Nanobody variants against a Photobacterium phosphohistidine phosphatase

A tryptophan on a loop just past a helix was the most distinctive residue of this site on the target, a phosphohistidine phosphatase from Photobacterium. Beside it lay strands carrying leucines, a valine and a tyrosine.

Target sequence: MKLLYIVRHAKSSWDDPELDDHDRPLNERGLKNAAEMASRFAAWQALPQRILCSTAERAFQTAQFFEQALHPHPTELATTVGLYTDSAHEVVSIIQSVPDEVERLMVVCHNPAINDLVVRLGLKTDNVPTCGLVVFAIEAETWELFGPENCQLLYFDYPKRLAH

Starting nanobody (VHH) sequence: QVQLVESGGGLVQPGGSLRLSCAASGNGIEYFAMNWVRQPPGKGLEWVSGIDGLAGYTTYADSVEGRFTIIRDNDKKMVYLQMTSLKTEDTAVYYCAKGGWPGDVPPDDYEGQGTQVTVSS

The predicted pose of the binder on its target:
């Protein structure tokens, strides 16, 4: 059995109009929410062995908050341009390529790919908010077999969940 | 394959205490929420309590909050329901159930026989 943690990057800044989209950093709310969500997550009993994130600055910054909060738990943080995508199919392909010795994987990426993916995997929602966290149990021995038929939703959290 | 075996039921006086046990087996069972549900005589199933597998959060039905405590021991693959201040309305067959989150209890997936709790003077 494997675990998949899906994170939508925290809220990004539009303050510098000369930055390309890829290079936009987190805004102040995004920094606060990433810290808060990472702090909630660090207390969990099952933590990722690998964090794989989009190369976009906002995704990388979000992933760094999680990686730092997990210390001293050994977690590998890596980036891939393949997660800088609107396509749920490309996100699935990246996940299916992960080495099988990784049992607990976090991915940090973007909408609309995340919304399309989590709905396909069984989460009934209209939207995953920025810095939202969705967790699935994967009943498979290999990441190559990852798909909707072997996923069970375990958890869905986001920054404002407790404010309601 | 998940197998759940309940035990620890019995006859107890009102105001008394009892601890139920659930032996939970299956690959990756520690990642799932575990729940207690009960069936009072002549009534349908009623959710009692749940404990999350990931974050360890516990939740309780209003009728038992403050009196019952759900406990999880992943090393022993056990879930417990510590019951105190028992009332006659707590009389039921108690089952444990696997779910994705506390309160996520499929209506048809109880494979155990349950354990009978009878609160009577």

All structures and effects on binding were computed, and none was measured. Numbering runs sequentially along each chain and follows no antibody scheme. Each step was made on the best variant so far, called the working design, and compared with it.

Step 1 put tryptophan in place of the binder's Tyr57 and alanine in place of Gly100. Tyr57 had rested against target Tyr155, while Gly100 only grazed target Gln152, Leu153 and Leu154. The pair was predicted to favor binding, and both edits entered the working design. Trp57 stayed on Tyr155, and Ala100 settled against Leu154. Elsewhere, binder Tyr31 gained packing and a hydrogen bond with target Arg104, and binder Leu54 gained a backbone hydrogen bond with target Ala46. A broader ring and an added methyl plausibly covered more nonpolar surface, though neither edit was tested alone.

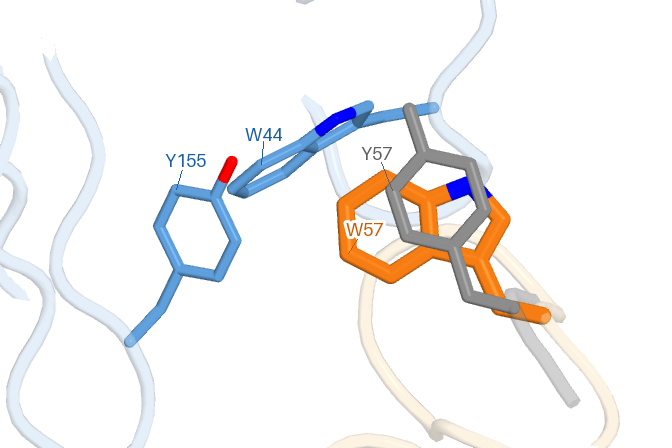
Tryptophan in place of Tyr57 near target Trp44 and Tyr155, with the old side chain gray, the new one orange and target residues blue. In every panel, a dashed line is a polar contact in that particular model; the text goes by what most predictions agree on, which may be fewer bonds.

Step 2 tried phenylalanine in place of Leu54. This binder leucine lay among target Leu3, Trp44, Val135, Leu154 and Tyr155, its backbone hydrogen-bonded to those of Gln45 and Ala46. With the edit made, predicted recognition of the target deteriorated sharply, so leucine stayed. No reliable bound arrangement emerged. Perhaps the rigid ring could not fit the leucine's space with the rest of the binder as it then stood.

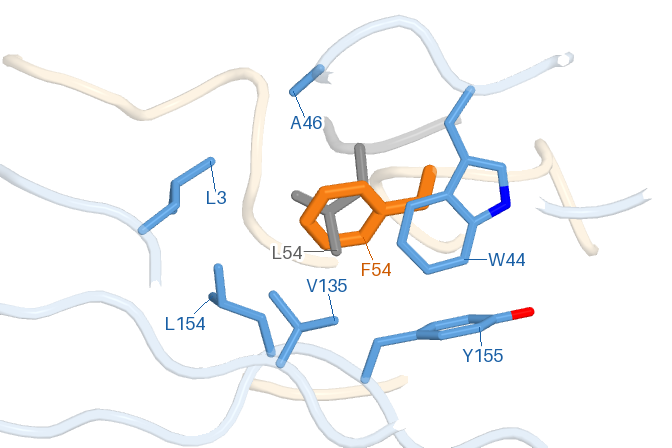
Phenylalanine in place of Leu54, with target Leu3, Trp44, Ala46, Val135, Leu154 and Tyr155.

Step 3 combined phenylalanine in place of Leu54 with tyrosine in place of Trp57, changing the residues that met the target's nonpolar cluster and its Tyr155. Given these edits, the binder was expected to bind far worse, and neither was kept. The complex could not be modelled with confidence, suggesting that a smaller ring at 57 did not make room for a larger residue at 54.

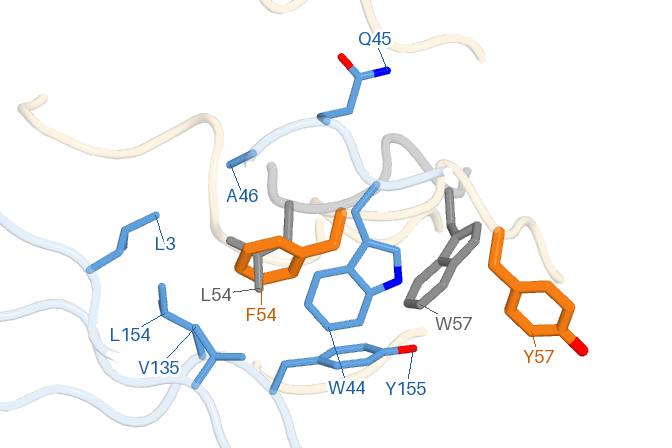
Phenylalanine in place of Leu54 and tyrosine in place of Trp57, with target residues including Trp44, Leu154 and Tyr155.

Step 4 placed tyrosine instead of Ala55, which had touched target Trp44, and threonine instead of Trp57, which had leaned on target Tyr155. These edits strongly disfavored predicted binding and were dropped. The binder found no convincing position. Crowding at 55 or lost aromatic contact at 57 could each have been responsible.

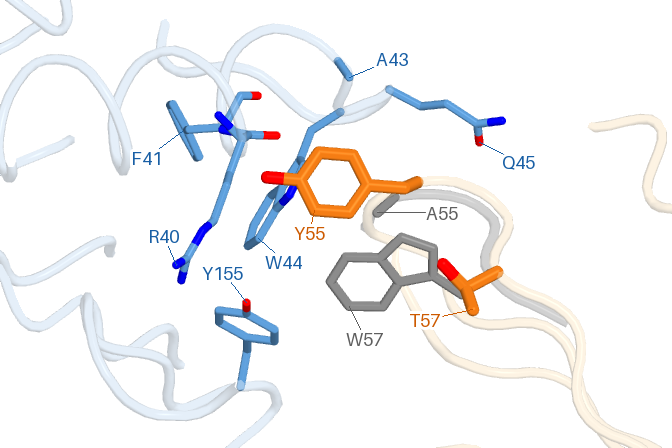
Tyrosine in place of Ala55 and threonine in place of Trp57, laid onto the earlier pose near target Arg40, Phe41, Trp44 and Tyr155.

Step 5 put phenylalanine in place of Trp101, then in contact with target Leu153. Computed recognition fell steeply, and tryptophan remained. There was no dependable complex to inspect, but since this was a single edit, an aromatic ring as such seemed insufficient here. The indole's larger surface may have mattered.

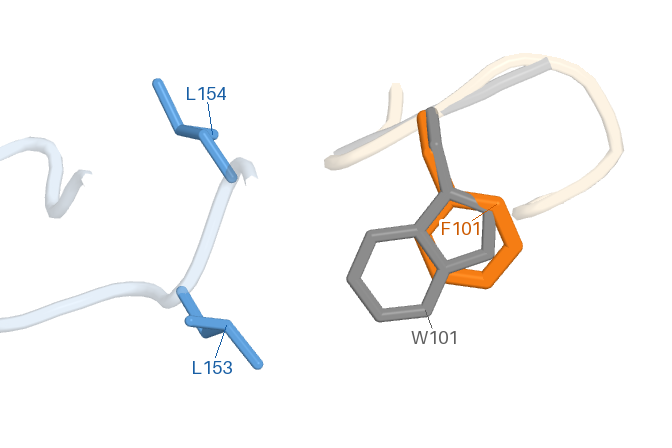
Phenylalanine in place of Trp101, laid onto the earlier pose beside target Leu153 and Leu154.

Step 6 used phenylalanine in place of Asn27, which had just brushed target Met1, and isoleucine in place of Trp57, the neighbor of target Tyr155. This binder was predicted to bind much more poorly and was set aside. Its placement was uncertain. A branched aliphatic chain may have substituted badly for a flat ring at 57, although the edit at 27 could also have contributed.

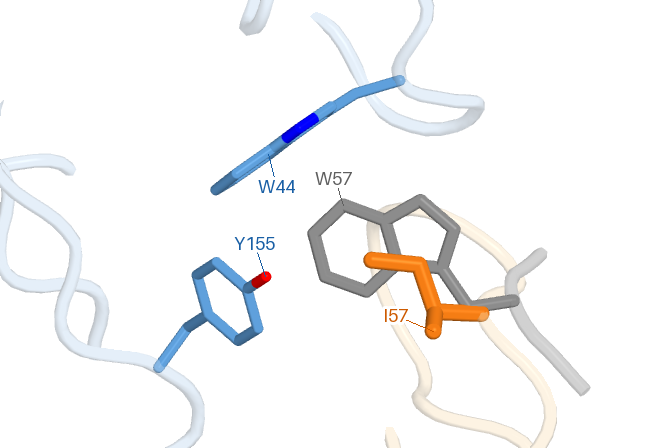
Isoleucine in place of Trp57, with target Trp44 and Tyr155.

Step 7 introduced lysine in place of Gly56, which had made only glancing contact with target Gln45. The edit heavily disfavored modelled binding, so glycine was retained. No trustworthy contacts could be read. Glycine permits backbone angles that other residues resist, so lysine may have strained this binder loop or simply lacked room.

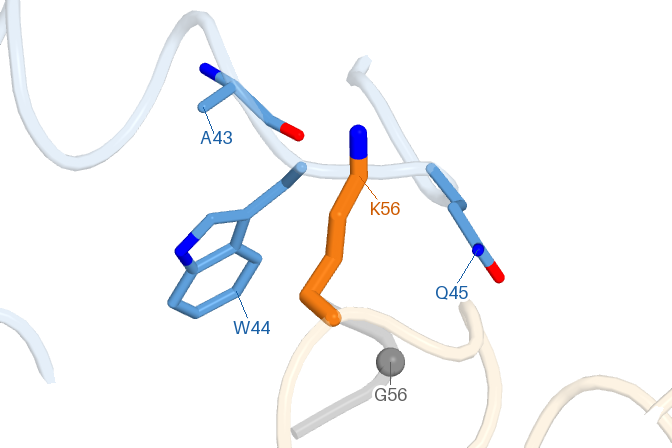
Lysine in place of Gly56, laid onto the earlier pose near target Ala43, Trp44 and Gln45.

Step 8 paired valine in place of Asn27 with isoleucine in place of Ala100. The asparagine had skimmed target Met1, and the alanine had sat against target Leu154. With both changed, predicted recognition deteriorated greatly, and the working design stood. The binding geometry was unresolved. Isoleucine might have overfilled a space suited to a methyl group, but its effect could not be separated from the valine's.

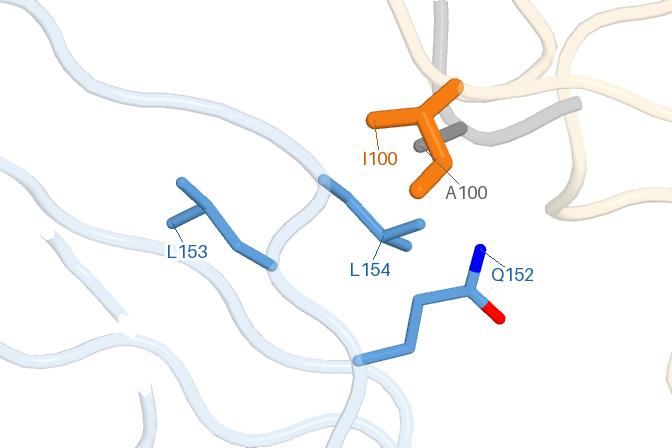
Isoleucine in place of Ala100, laid onto the earlier pose beside target Gln152, Leu153 and Leu154.

Step 9 put phenylalanine in place of Leu54 and proline in place of Gly103. The leucine had occupied the cluster around target Trp44 and Leu154, while the glycine had no consistent target contact. Given this pair, the binder was expected to bind better, and both edits were carried forward.

The binder shifted on the target. Phe54 met target Trp44, Ala46, Leu154 and Tyr155 and kept the backbone bond to Gln45, while Pro103 made no lasting contact. Binder Glu30 gained a backbone hydrogen bond to target Gln45, binder Tyr31 exchanged target Arg104 for Gln45 and Leu154, and binder Phe32 left target Met1. Only the proline distinguished this variant from step 2, so it made the difference when Phe54 was present, possibly by stiffening its loop in a shape that supported the new orientation. Proline alone was never tested.

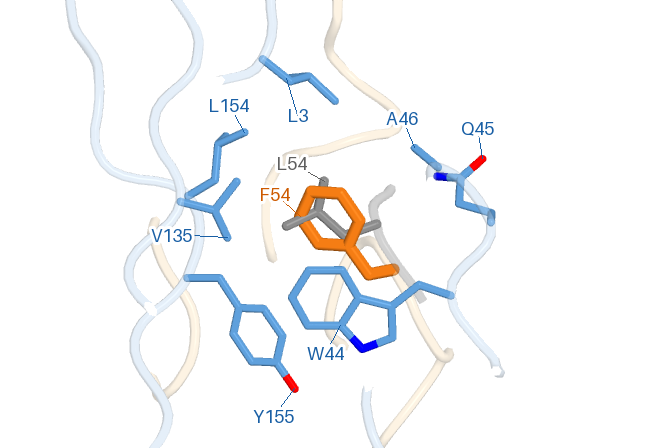
Phenylalanine in place of Leu54, among target residues including Trp44, Gln45, Ala46, Leu154 and Tyr155.

Step 10 tried isoleucine in place of Met34, a binder residue without persistent target contact. The edit favored predicted binding and joined the working design. Ile34 had no regular contact either, so the interface did not explain the gain. This position usually points into the nanobody core, where isoleucine may have steadied the neighboring loops.

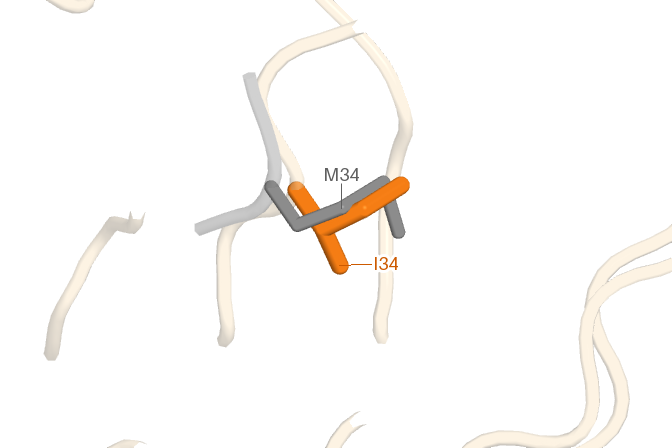
Isoleucine in place of Met34, with no target residue near enough to be drawn.

Step 11 put arginine in place of Phe32 and proline in place of Gly53. Phe32 had lain against target Gln152 and Leu154, and the Gly53 backbone had hydrogen-bonded to target Gln45. Computed recognition worsened drastically, and both edits were discarded. No credible complex formed in the prediction. A charge beside leucine could have been costly, as could proline's restricted backbone and missing amide hydrogen.

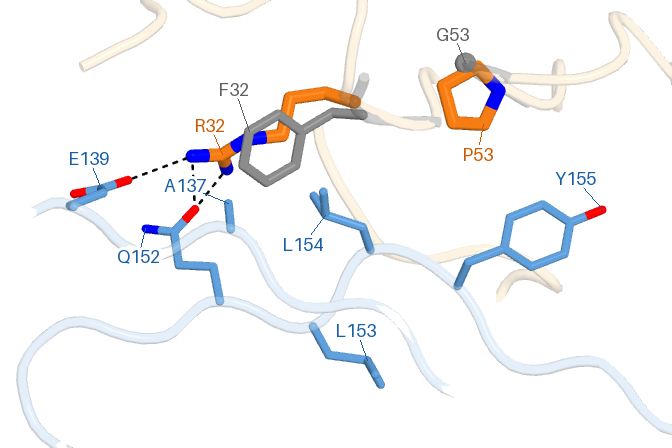
Arginine in place of Phe32 and proline in place of Gly53, with target residues including Glu139, Gln152 and Leu154.

Step 12 combined arginine in place of Asn27 with phenylalanine in place of Trp101. Asn27 scarcely reached target Met1, while Trp101 by now rested on target Tyr155 and shared backbone hydrogen bonds with Leu154 and Phe156. So edited, the binder was predicted to bind worse and was not kept. Arg27 lay against Met1, and Phe101 preserved the tryptophan's partners, so the contacts gave no clear cause. A smaller ring at 101 would fit with step 5, though arginine may have shared the blame.

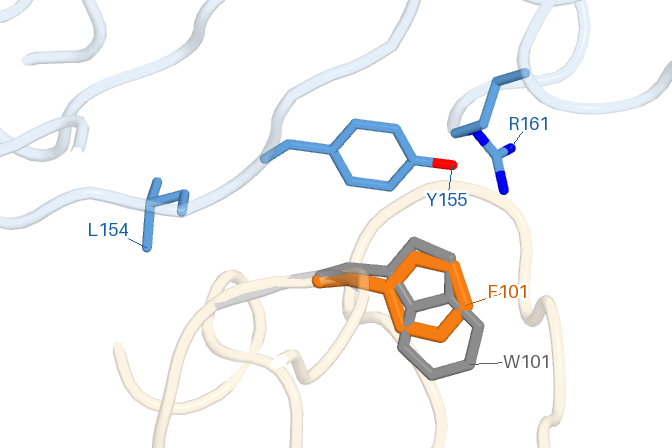
Phenylalanine in place of Trp101, with target Leu154, Tyr155 and Arg161.

Step 13 tested phenylalanine in place of Tyr31, which had touched target Met1, Leu3, Gln45, Ala46 and Leu154. The edit had a roughly neutral influence on predicted binding, and tyrosine stayed. Phe31 reached the same residues, suggesting that the ring did the work and the hydroxyl added little in this orientation.

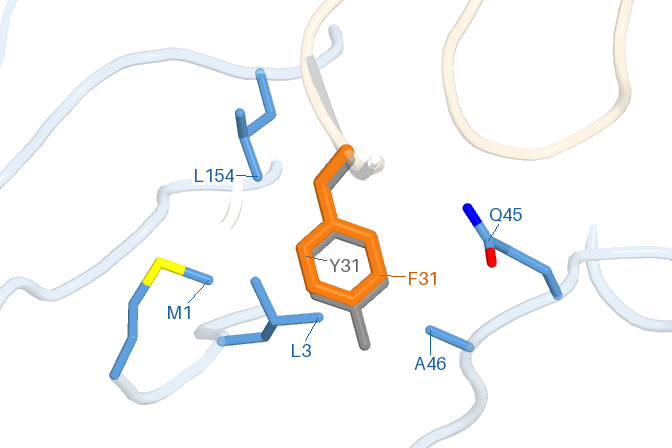
Phenylalanine in place of Tyr31, with target Met1, Leu3, Gln45, Ala46 and Leu154.

Step 14 put aspartate in place of Gly28, which had lightly brushed target Met1. Modelled recognition deteriorated, and the edit was left out. Asp28 pressed against Met1, but binder Tyr31 lost its contact with target Gln45. Replacing the flexible glycine may have moved the loop that both binder residues shared.

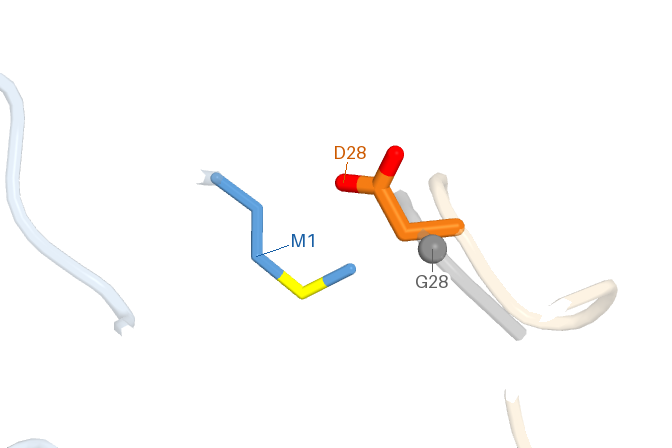
Aspartate in place of Gly28, beside target Met1.

Step 15 used leucine in place of Asp52 and asparagine in place of Lys98. Asp52 had abutted target Tyr155, and Lys98 had hydrogen-bonded to target Gln152. With these edits the binder was expected to bind far worse, leaving the working design unchanged. It could not be placed reliably. Asparagine may have been too short to reach Gln152, or leucine may have disturbed a loop that aspartate supported.

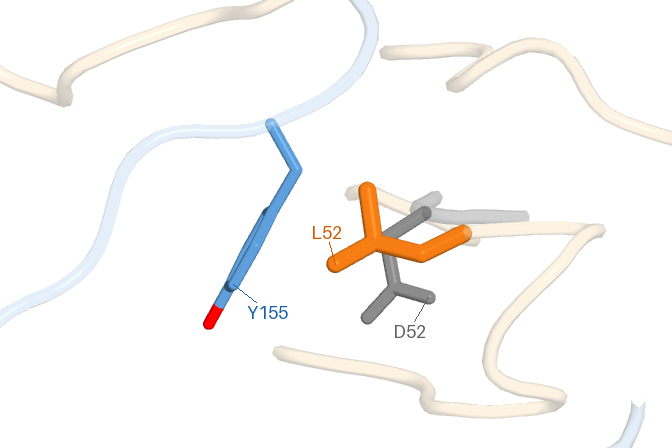
Leucine in place of Asp52, beside target Tyr155.

The best design overall came from step 10 and carried Ile34, Phe54, Trp57, Ala100 and Pro103. Its predicted binding was far better than that of the start, and its interface was modelled with confidence.

Final sequence: QVQLVESGGGLVQPGGSLRLSCAASGNGIEYFAINWVRQPPGKGLEWVSGIDGFAGWTTYADSVEGRFTIIRDNDKKMVYLQMTSLKTEDTAVYYCAKGAWPPDVPPDDYEGQGTQVTVSS

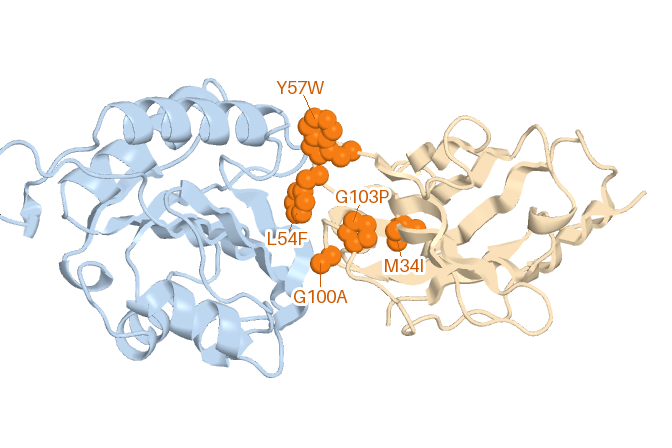
The whole final complex, with the target pale blue, the binder pale orange and side chains that differ from the start as orange spheres.

For this target, the predictions favored aromatic binder residues at 31, 32, 54 and 101, covering the surface around target Leu3, Trp44, Leu154 and Tyr155. Tyrosine or phenylalanine served at 31, tryptophan was preferred at 101, and phenylalanine at 54 was favored only alongside Pro103. Hydrogen bonds anchored the patch, running from the binder backbone at 30, 53 and 54 to target Gln45, from the backbone at 101 to target Leu154 and Phe156, and from binder Lys98 to target Gln152.

The predictions also favored isoleucine at binder position 34 and keeping the glycines at 28 and 56, where charged replacements fared worse. More tentatively, since the evidence came from paired edits, they argued against bulk at 55 or 100, a nonaromatic residue at 57, charge at 32, proline at 53, and giving up Asp52 and Lys98.